# A nanobody against the methionine-rich face of HPr

The phosphocarrier protein HPr from Bacillota posed a mixed chemical problem. At this site, a helix bearing flexible, greasy methionines lay beside a strand and a loop with polar side chains and accessible backbone groups. A binder had to cover the nonpolar surface while compensating any polar groups it took away from water.

Target sequence: MIEKTVKIENELGLHARPAALFVRECSKYKSEIYLKKNDFQINAKSIMGIMAMGISEGDEVEIIVDGPDEERAMSEIVKVLEEL

Starting nanobody: QVQLQESGGGLVQPGGSLRLSCAASGRITSNNGMSWFRQAPGKEREFVAVALASGSRTFYADSVQGRFTVSRDDAKNTVYLQMNSLKPEDTAVYYCAIFDVLKPDGENEYWGQGTQVTVSS

This is the structural model for those sequences.
Amino acid sequence: MIEKTVKIENELGLHARPAALFVRECSKYKSEIYLKKNDFQINAKSIMGIMAMGISEGDEVEIIVDGPDEERAMSEIVKVLEEL
Amino acid sequence: QVQLQESGGGLVQPGGSLRLSCAASGRITSNNGMSWFRQAPGKEREFVAVALASGSRTFYADSVQGRFTVSRDDAKNTVYLQMNSLKPEDTAVYYCAIFDVLKPDGENEYWGQGTQVTVSS
């Protein structure tokens, strides 16, 4: 299990279109992937969970990845978040 | 097994209001999200609103923010969508869905059959 906090910068956050792209990327991996903001945690492979979290520019979000491909998954999903 | 039934759709003029209901039967456990989606002819299904199990956290698509209000009655296992200031572009089949925020799409995810909302002069 690995954890990393990222800040959402320079974009409109994770709304409908960016959220769908992010969920699709997360879904490529076997690892469990969760996002946590404040005291609220959702599955990163859930479009409804991502939308409900209400991630805006400037938010800090903790990424939690646990599984056989966790290192690759963390590296790639952080890149996706930076490129949104 | 969870089963969902939407009601409250219909024909309404622009500027009008409708209230949708979706009753869920079966066992609904913690971390459930109760949500609304819609699909217009020839378009992909899109998110409208969600109410989380706590009942105090809600989120809306930008296109409906300020006009629609989602709420839930956990004693009745029912989610509502109050739709005000309706526009022709709100015309769609509206679906309710229940999901577990800790599960990926497709797991512990249940959908209703939909109710038609038509906004036309």

All structures and binding effects described here came from computation, and none from experiment. Residues are numbered sequentially along each chain, without an antibody numbering scheme.

In the starting model, the binder's F37, A97, F99 and E109 gathered around target M48, and binder F47 rested on target M51. CDR2 covered target F40 and A52, while CDR3 ran along the target from Q41 to I47. Each variant was made from, and compared with, the best design so far, called the template.

## CDR3 beside the strand and helix

K103H, in the binder's CDR3, ranked lower than the template. The lysine had only grazed target N43 and S46, and with histidine the complex could not be modelled with confidence. Such marginal contacts did not explain the loss, and K103 stayed.

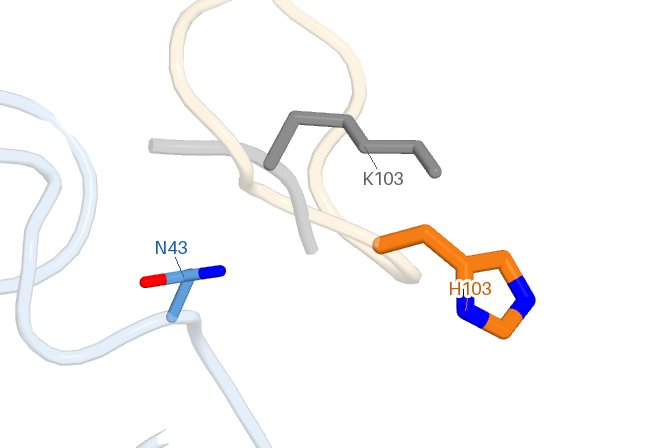
K103H is shown near target N43, with the variant laid onto the earlier design's pose, the old side chain gray, the new one orange and the target's residues blue. Each close-up shows one of several predicted models, with close polar atoms joined by dashes; the text counts only contacts that most of the models share.

With F99L, the modelled interaction got weaker. Binder F99 had lain against target M48, pairing an aromatic face with a polarizable, sulfur-containing side chain. Leucine kept the hydrophobicity but gave up the ring, which may have mattered, although the variant yielded no reliable pose in which to check.

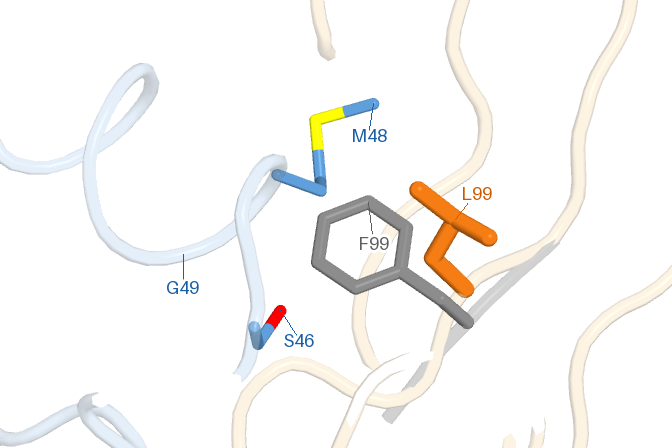
F99L is shown with target S46, M48 and G49.

F99N was also expected to hurt. Asparagine put a short polar amide where the ring had met target M48, a plausible mismatch for a methionine surface. The binding geometry was again uncertain, and the starting design remained the template.

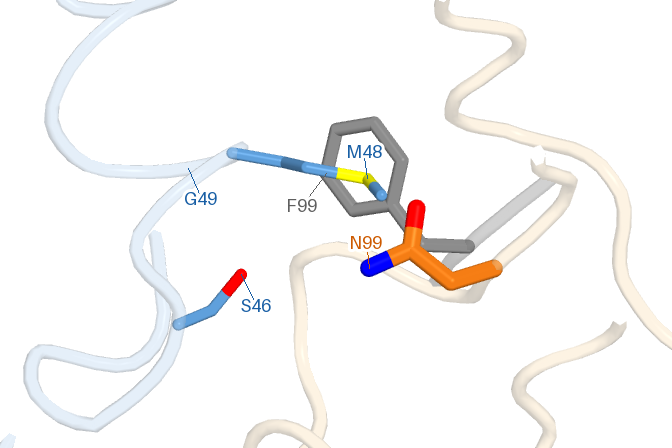
F99N is shown with target S46, M48 and G49.

## CDR2 at the end of the helix

F59T ranked far higher and became the template. Binder F59 had rested on target M51, A52 and G54. Threonine still touched M51, but also hydrogen-bonded to the target backbone at M51 and A52. Carbonyls at the end of a helix often lack partners within it, so a small side chain with a hydroxyl probably suited this spot better than a nonpolar ring.

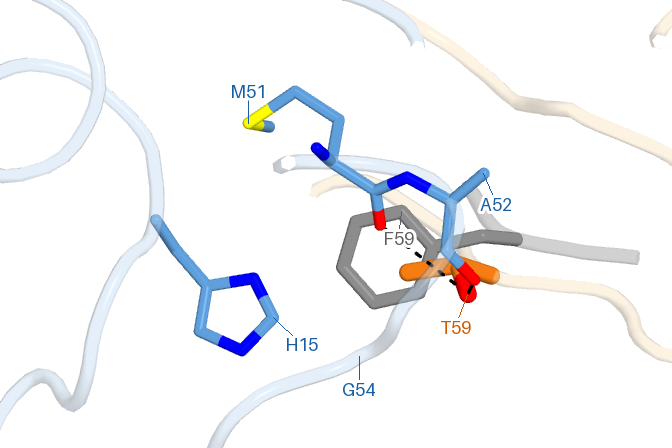
F59T is shown with target H15, M51, A52 and G54.

## The target's loop and the F40 patch

P104A, in CDR3, left the ranking essentially unchanged. Proline had contacted target N43 and K45, whereas alanine kept only K45. Elsewhere, binder R57 lost a hydrogen bond to the backbone of target M53. Neither loss carried an evident cost in this setting, and the template kept its proline.

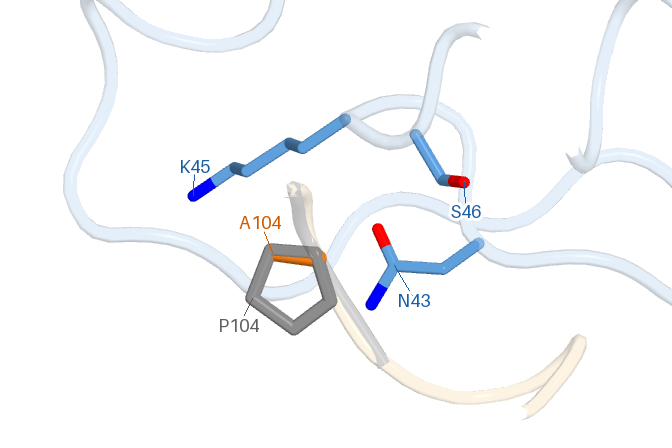
P104A is shown with target N43, K45 and S46.

V50F in CDR2 and D105E in CDR3, made together, strengthened the modelled interaction, and both were carried forward. Binder V50 had reached only target A52, while the larger phenylalanine also met target F40. Binder E105 preserved the aspartate's hydrogen bonds to the backbone of target K45 and I47 and its packing against I47, but no longer leaned on S46.

Neighboring contacts shifted too. Binder R57 exchanged its backbone partner, target M53, for target N38, and no longer sat near the like charge of target K37. Binder L52 lost contact with target A52. The added aromatic packing and the relief of repulsion were both plausible benefits, but this variant could not apportion credit between the substitutions.

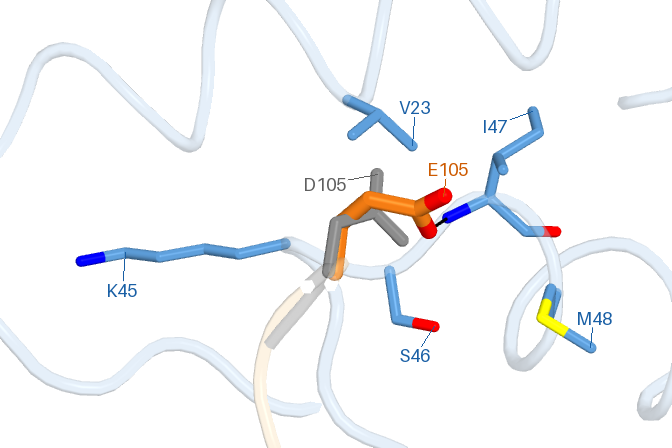
D105E is shown with target V23, K45, S46, I47 and M48.

P104A, repeated on this new template, ranked lower. Here the proline had packed against target N43, and alanine made only glancing contact with N43, K45 and S46. Unlike in the earlier background, it had no firm hold on K45, which may explain why the same substitution now carried a cost. Proline was retained.

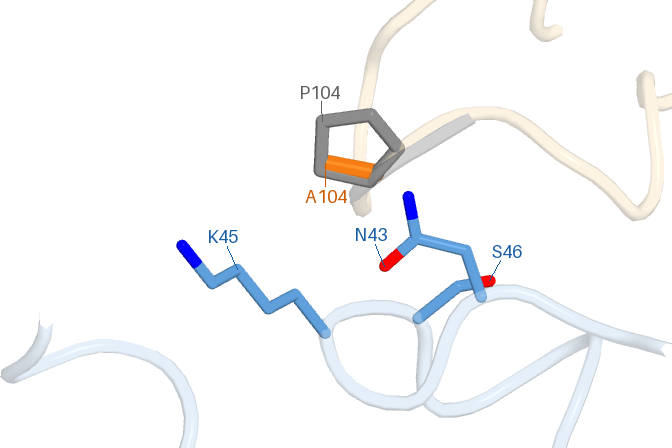
P104A is shown with target N43, K45 and S46.

The CDR2 substitution R57L made the modelled interaction much weaker. Leucine maintained the arginine's packing on target F40 but could not reproduce its hydrogen bond to the backbone of target N38. That polar contact therefore appeared valuable in this template, which kept R57.

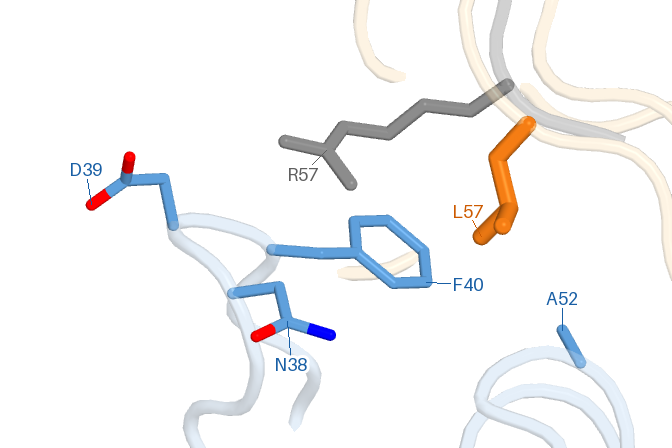
R57L is shown with target N38, D39, F40 and A52.

The CDR3 pair E105T and E109H was expected to hurt badly and was not adopted. Binder T105 still hydrogen-bonded to the backbone of target K45 and I47, with a further bond to K45, but lost the glutamate's packing on I47. Binder H109 stayed against target M48 and gained a hydrogen bond to target S46. Lost packing or the removal of negative charge near target K45 may have outweighed the new bonds, though neither substitution was tested alone.

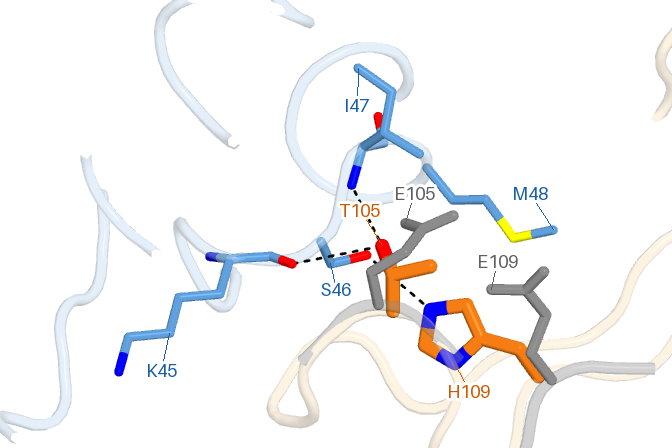
E105T and E109H are shown with target K45, S46, I47 and M48.

L52A, in the binder's CDR2, ranked higher and became the template. The leucine had pressed against target F40, which the alanine hardly reached. Contacts between binder V101 and target F40, and between binder E109 and target M48, also disappeared. These losses did not explain the gain. One possibility was that a smaller side chain eased crowding around target F40, where binder F50 now also sat.

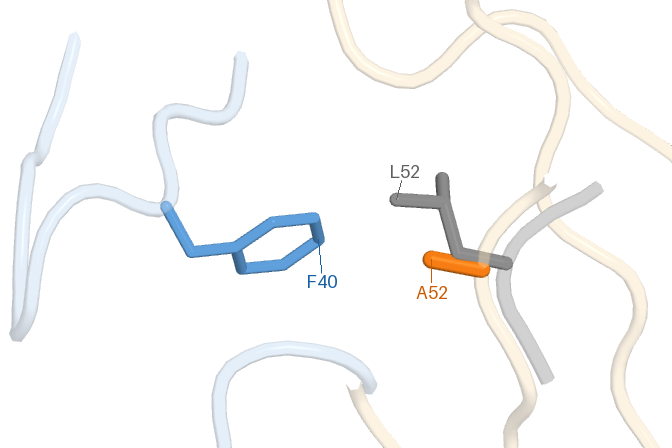
Binder L52A is shown with target F40.

## CDR3 over target M48 and N43

F99E ranked far lower. In the template, binder F99 covered target M48 and G49, with the glycine leaving room for a flat ring to approach the helix. The glutamate variant gave no dependable pose, but the cost of burying a charge on this surface was a likely reason. Alongside the leucine and asparagine results, it suggested a preference for a broad aromatic side chain, and F99 stayed.

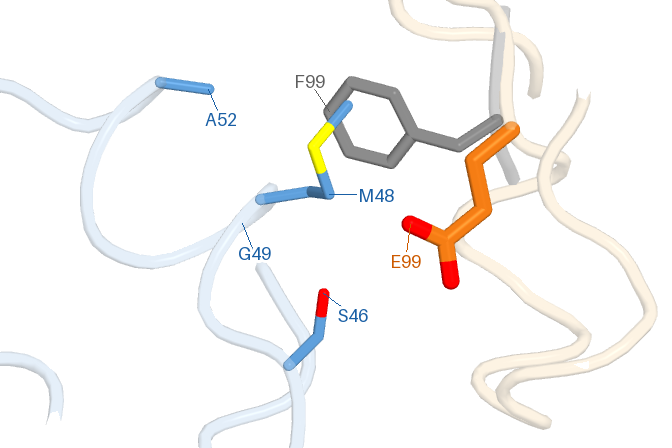
F99E is shown laid onto the earlier design's pose, with target S46, M48, G49 and A52.

With P104H, the modelled interaction got much weaker. Histidine gave up the proline's contact with target N43, lay against target K45 and formed a hydrogen bond to target E32. The new contacts evidently did not replace what proline supplied, which may have included a restraint on the shape of CDR3.

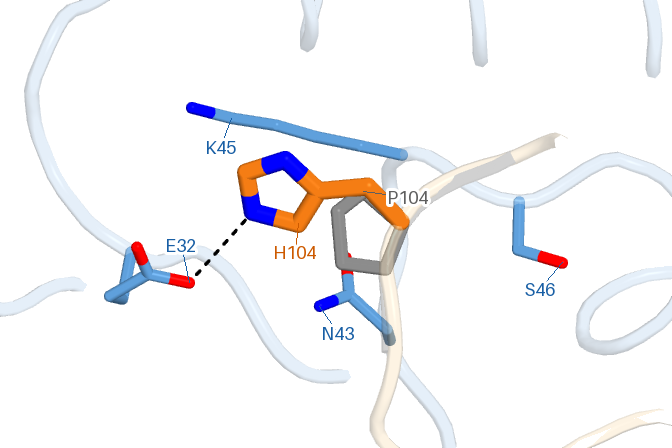
P104H is shown with target E32, N43, K45 and S46.

P104E likewise ranked far below the template. Glutamate packed against target K45 instead of N43, while binder E105 gained a hydrogen bond to target S46 and binder E109 returned to target M48. Even an opposite charge beside the lysine did not compensate, consistent with a position that favored a compact, rigid residue. Neither replacement for P104 was kept.

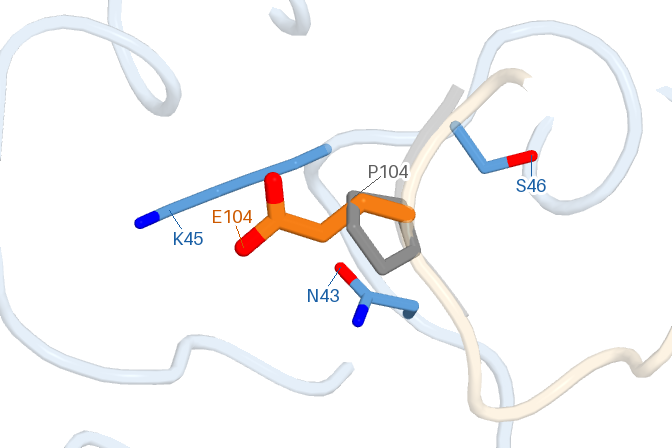
P104E is shown with target N43, K45 and S46.

## The CDR2 and CDR3 flanks

The reversion F50V weakened the modelled interaction, so the template kept F50. Valine touched target A52 but could not span to target F40 as the ring had. Several neighbors adjusted: binder A52 settled against target F40, binder T59 regained its bond to the backbone of target M51 but lost packing on target A52, and binder E105 lost packing on target I47. This variant isolated a benefit of phenylalanine in this background, probably through its reach to F40. The separate value of D105E remained unknown.

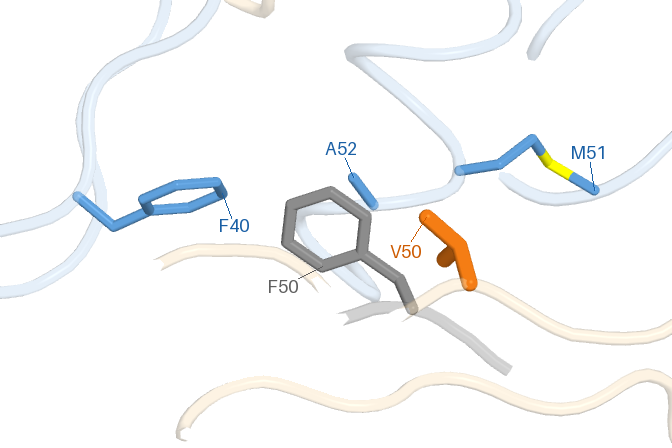
F50V is shown with target F40, M51 and A52.

Combining K103I with P104V was expected to hurt severely, and the pair was set aside. Binder K103 had brushed target N43 and S46, whereas isoleucine found no consistent partner. Binder V104 kept the proline's contact with target N43 and added K45 and S46, yet binder E105 lost its hydrogen bonds to the backbone of target K45 and I47, along with its packing on I47. The pattern suggested that the loop had shifted out of register, though either substitution could have been responsible.

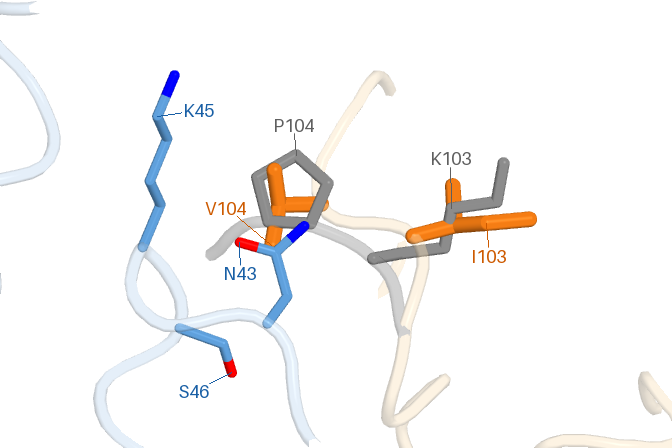
K103I and P104V are shown with target N43, K45 and S46.

R57V ranked about level with the template and was not carried forward. Both arginine and valine lay against target F40, and binder E109 regained contact with target M48. In this template, R57 no longer had the hydrogen bond to target N38 that it had made when R57L was tested. A hydrophobic replacement may thus have been tolerable because only packing was at stake, although both the replacement and the background differed.

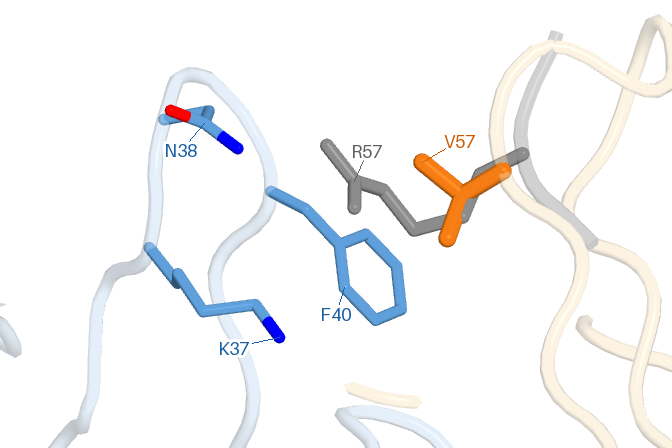
R57V is shown with target K37, N38 and F40.

T59Y made the modelled interaction far weaker, and T59 stayed. Threonine had both touched target A52 and hydrogen-bonded to its backbone. Tyrosine spread over target F40, A52 and M53 without that bond, and extra packing by binder F47, P104 and E109 did not make up the difference. As with the original phenylalanine, a large ring seemed a poor match for the helix end, even one carrying a hydroxyl.

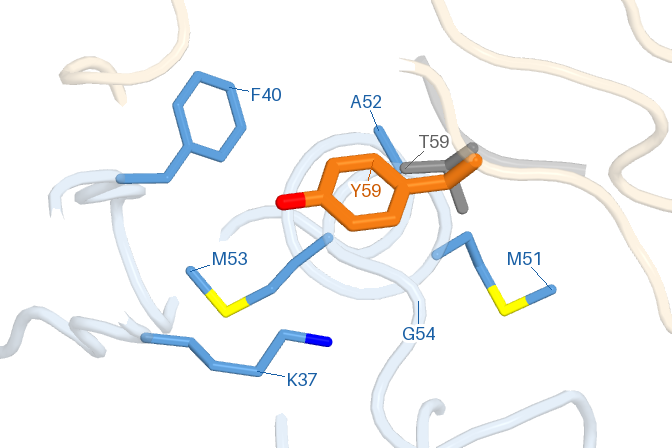
T59Y is shown with target K37, F40, M51, A52, M53 and G54.

## The whole interface

The best design carried V50F, L52A, F59T and D105E. It ranked far higher than the starting nanobody, and its interface was predicted with confidence.

Final nanobody: QVQLQESGGGLVQPGGSLRLSCAASGRITSNNGMSWFRQAPGKEREFVAFAAASGSRTTYADSVQGRFTVSRDDAKNTVYLQMNSLKPEDTAVYYCAIFDVLKPEGENEYWGQGTQVTVSS

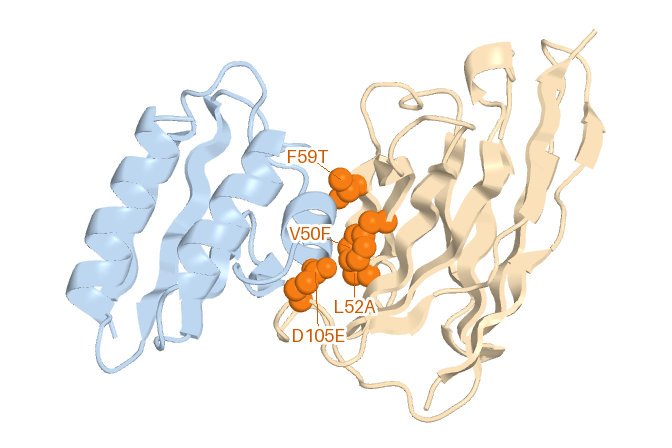
The final complex is shown with the target pale blue, the binder pale orange and the side chains that differ from the start as orange spheres.

The predictions favored an aromatic cover for the target's helix. Binder F37, F47, F99 and W111 enclosed target M48 and M51, and binder F50 bridged target F40 and A52. Of these rings, only F99 and F50 were tested, and each outranked its alternatives. Beside them, the models preferred a small alanine at binder position 52 and a threonine at 59 that could bond to the backbone at the helix end. Arginine was the safer choice at binder position 57, though valine was tolerated in the final background.

Along the strand and loop, the favored designs held CDR3 through backbone hydrogen bonds, from binder V101 and L102 to target N43 and from binder E105 to target K45 and I47, with K103 and P104 preserved between them. The predictions argued against a smaller or charged residue at binder position 99, an aromatic ring at 59 and bulkier replacements for the proline at 104. They also gave little reason to pursue extra contacts for their own sake, since several variants that gained hydrogen bonds or packing ranked far lower.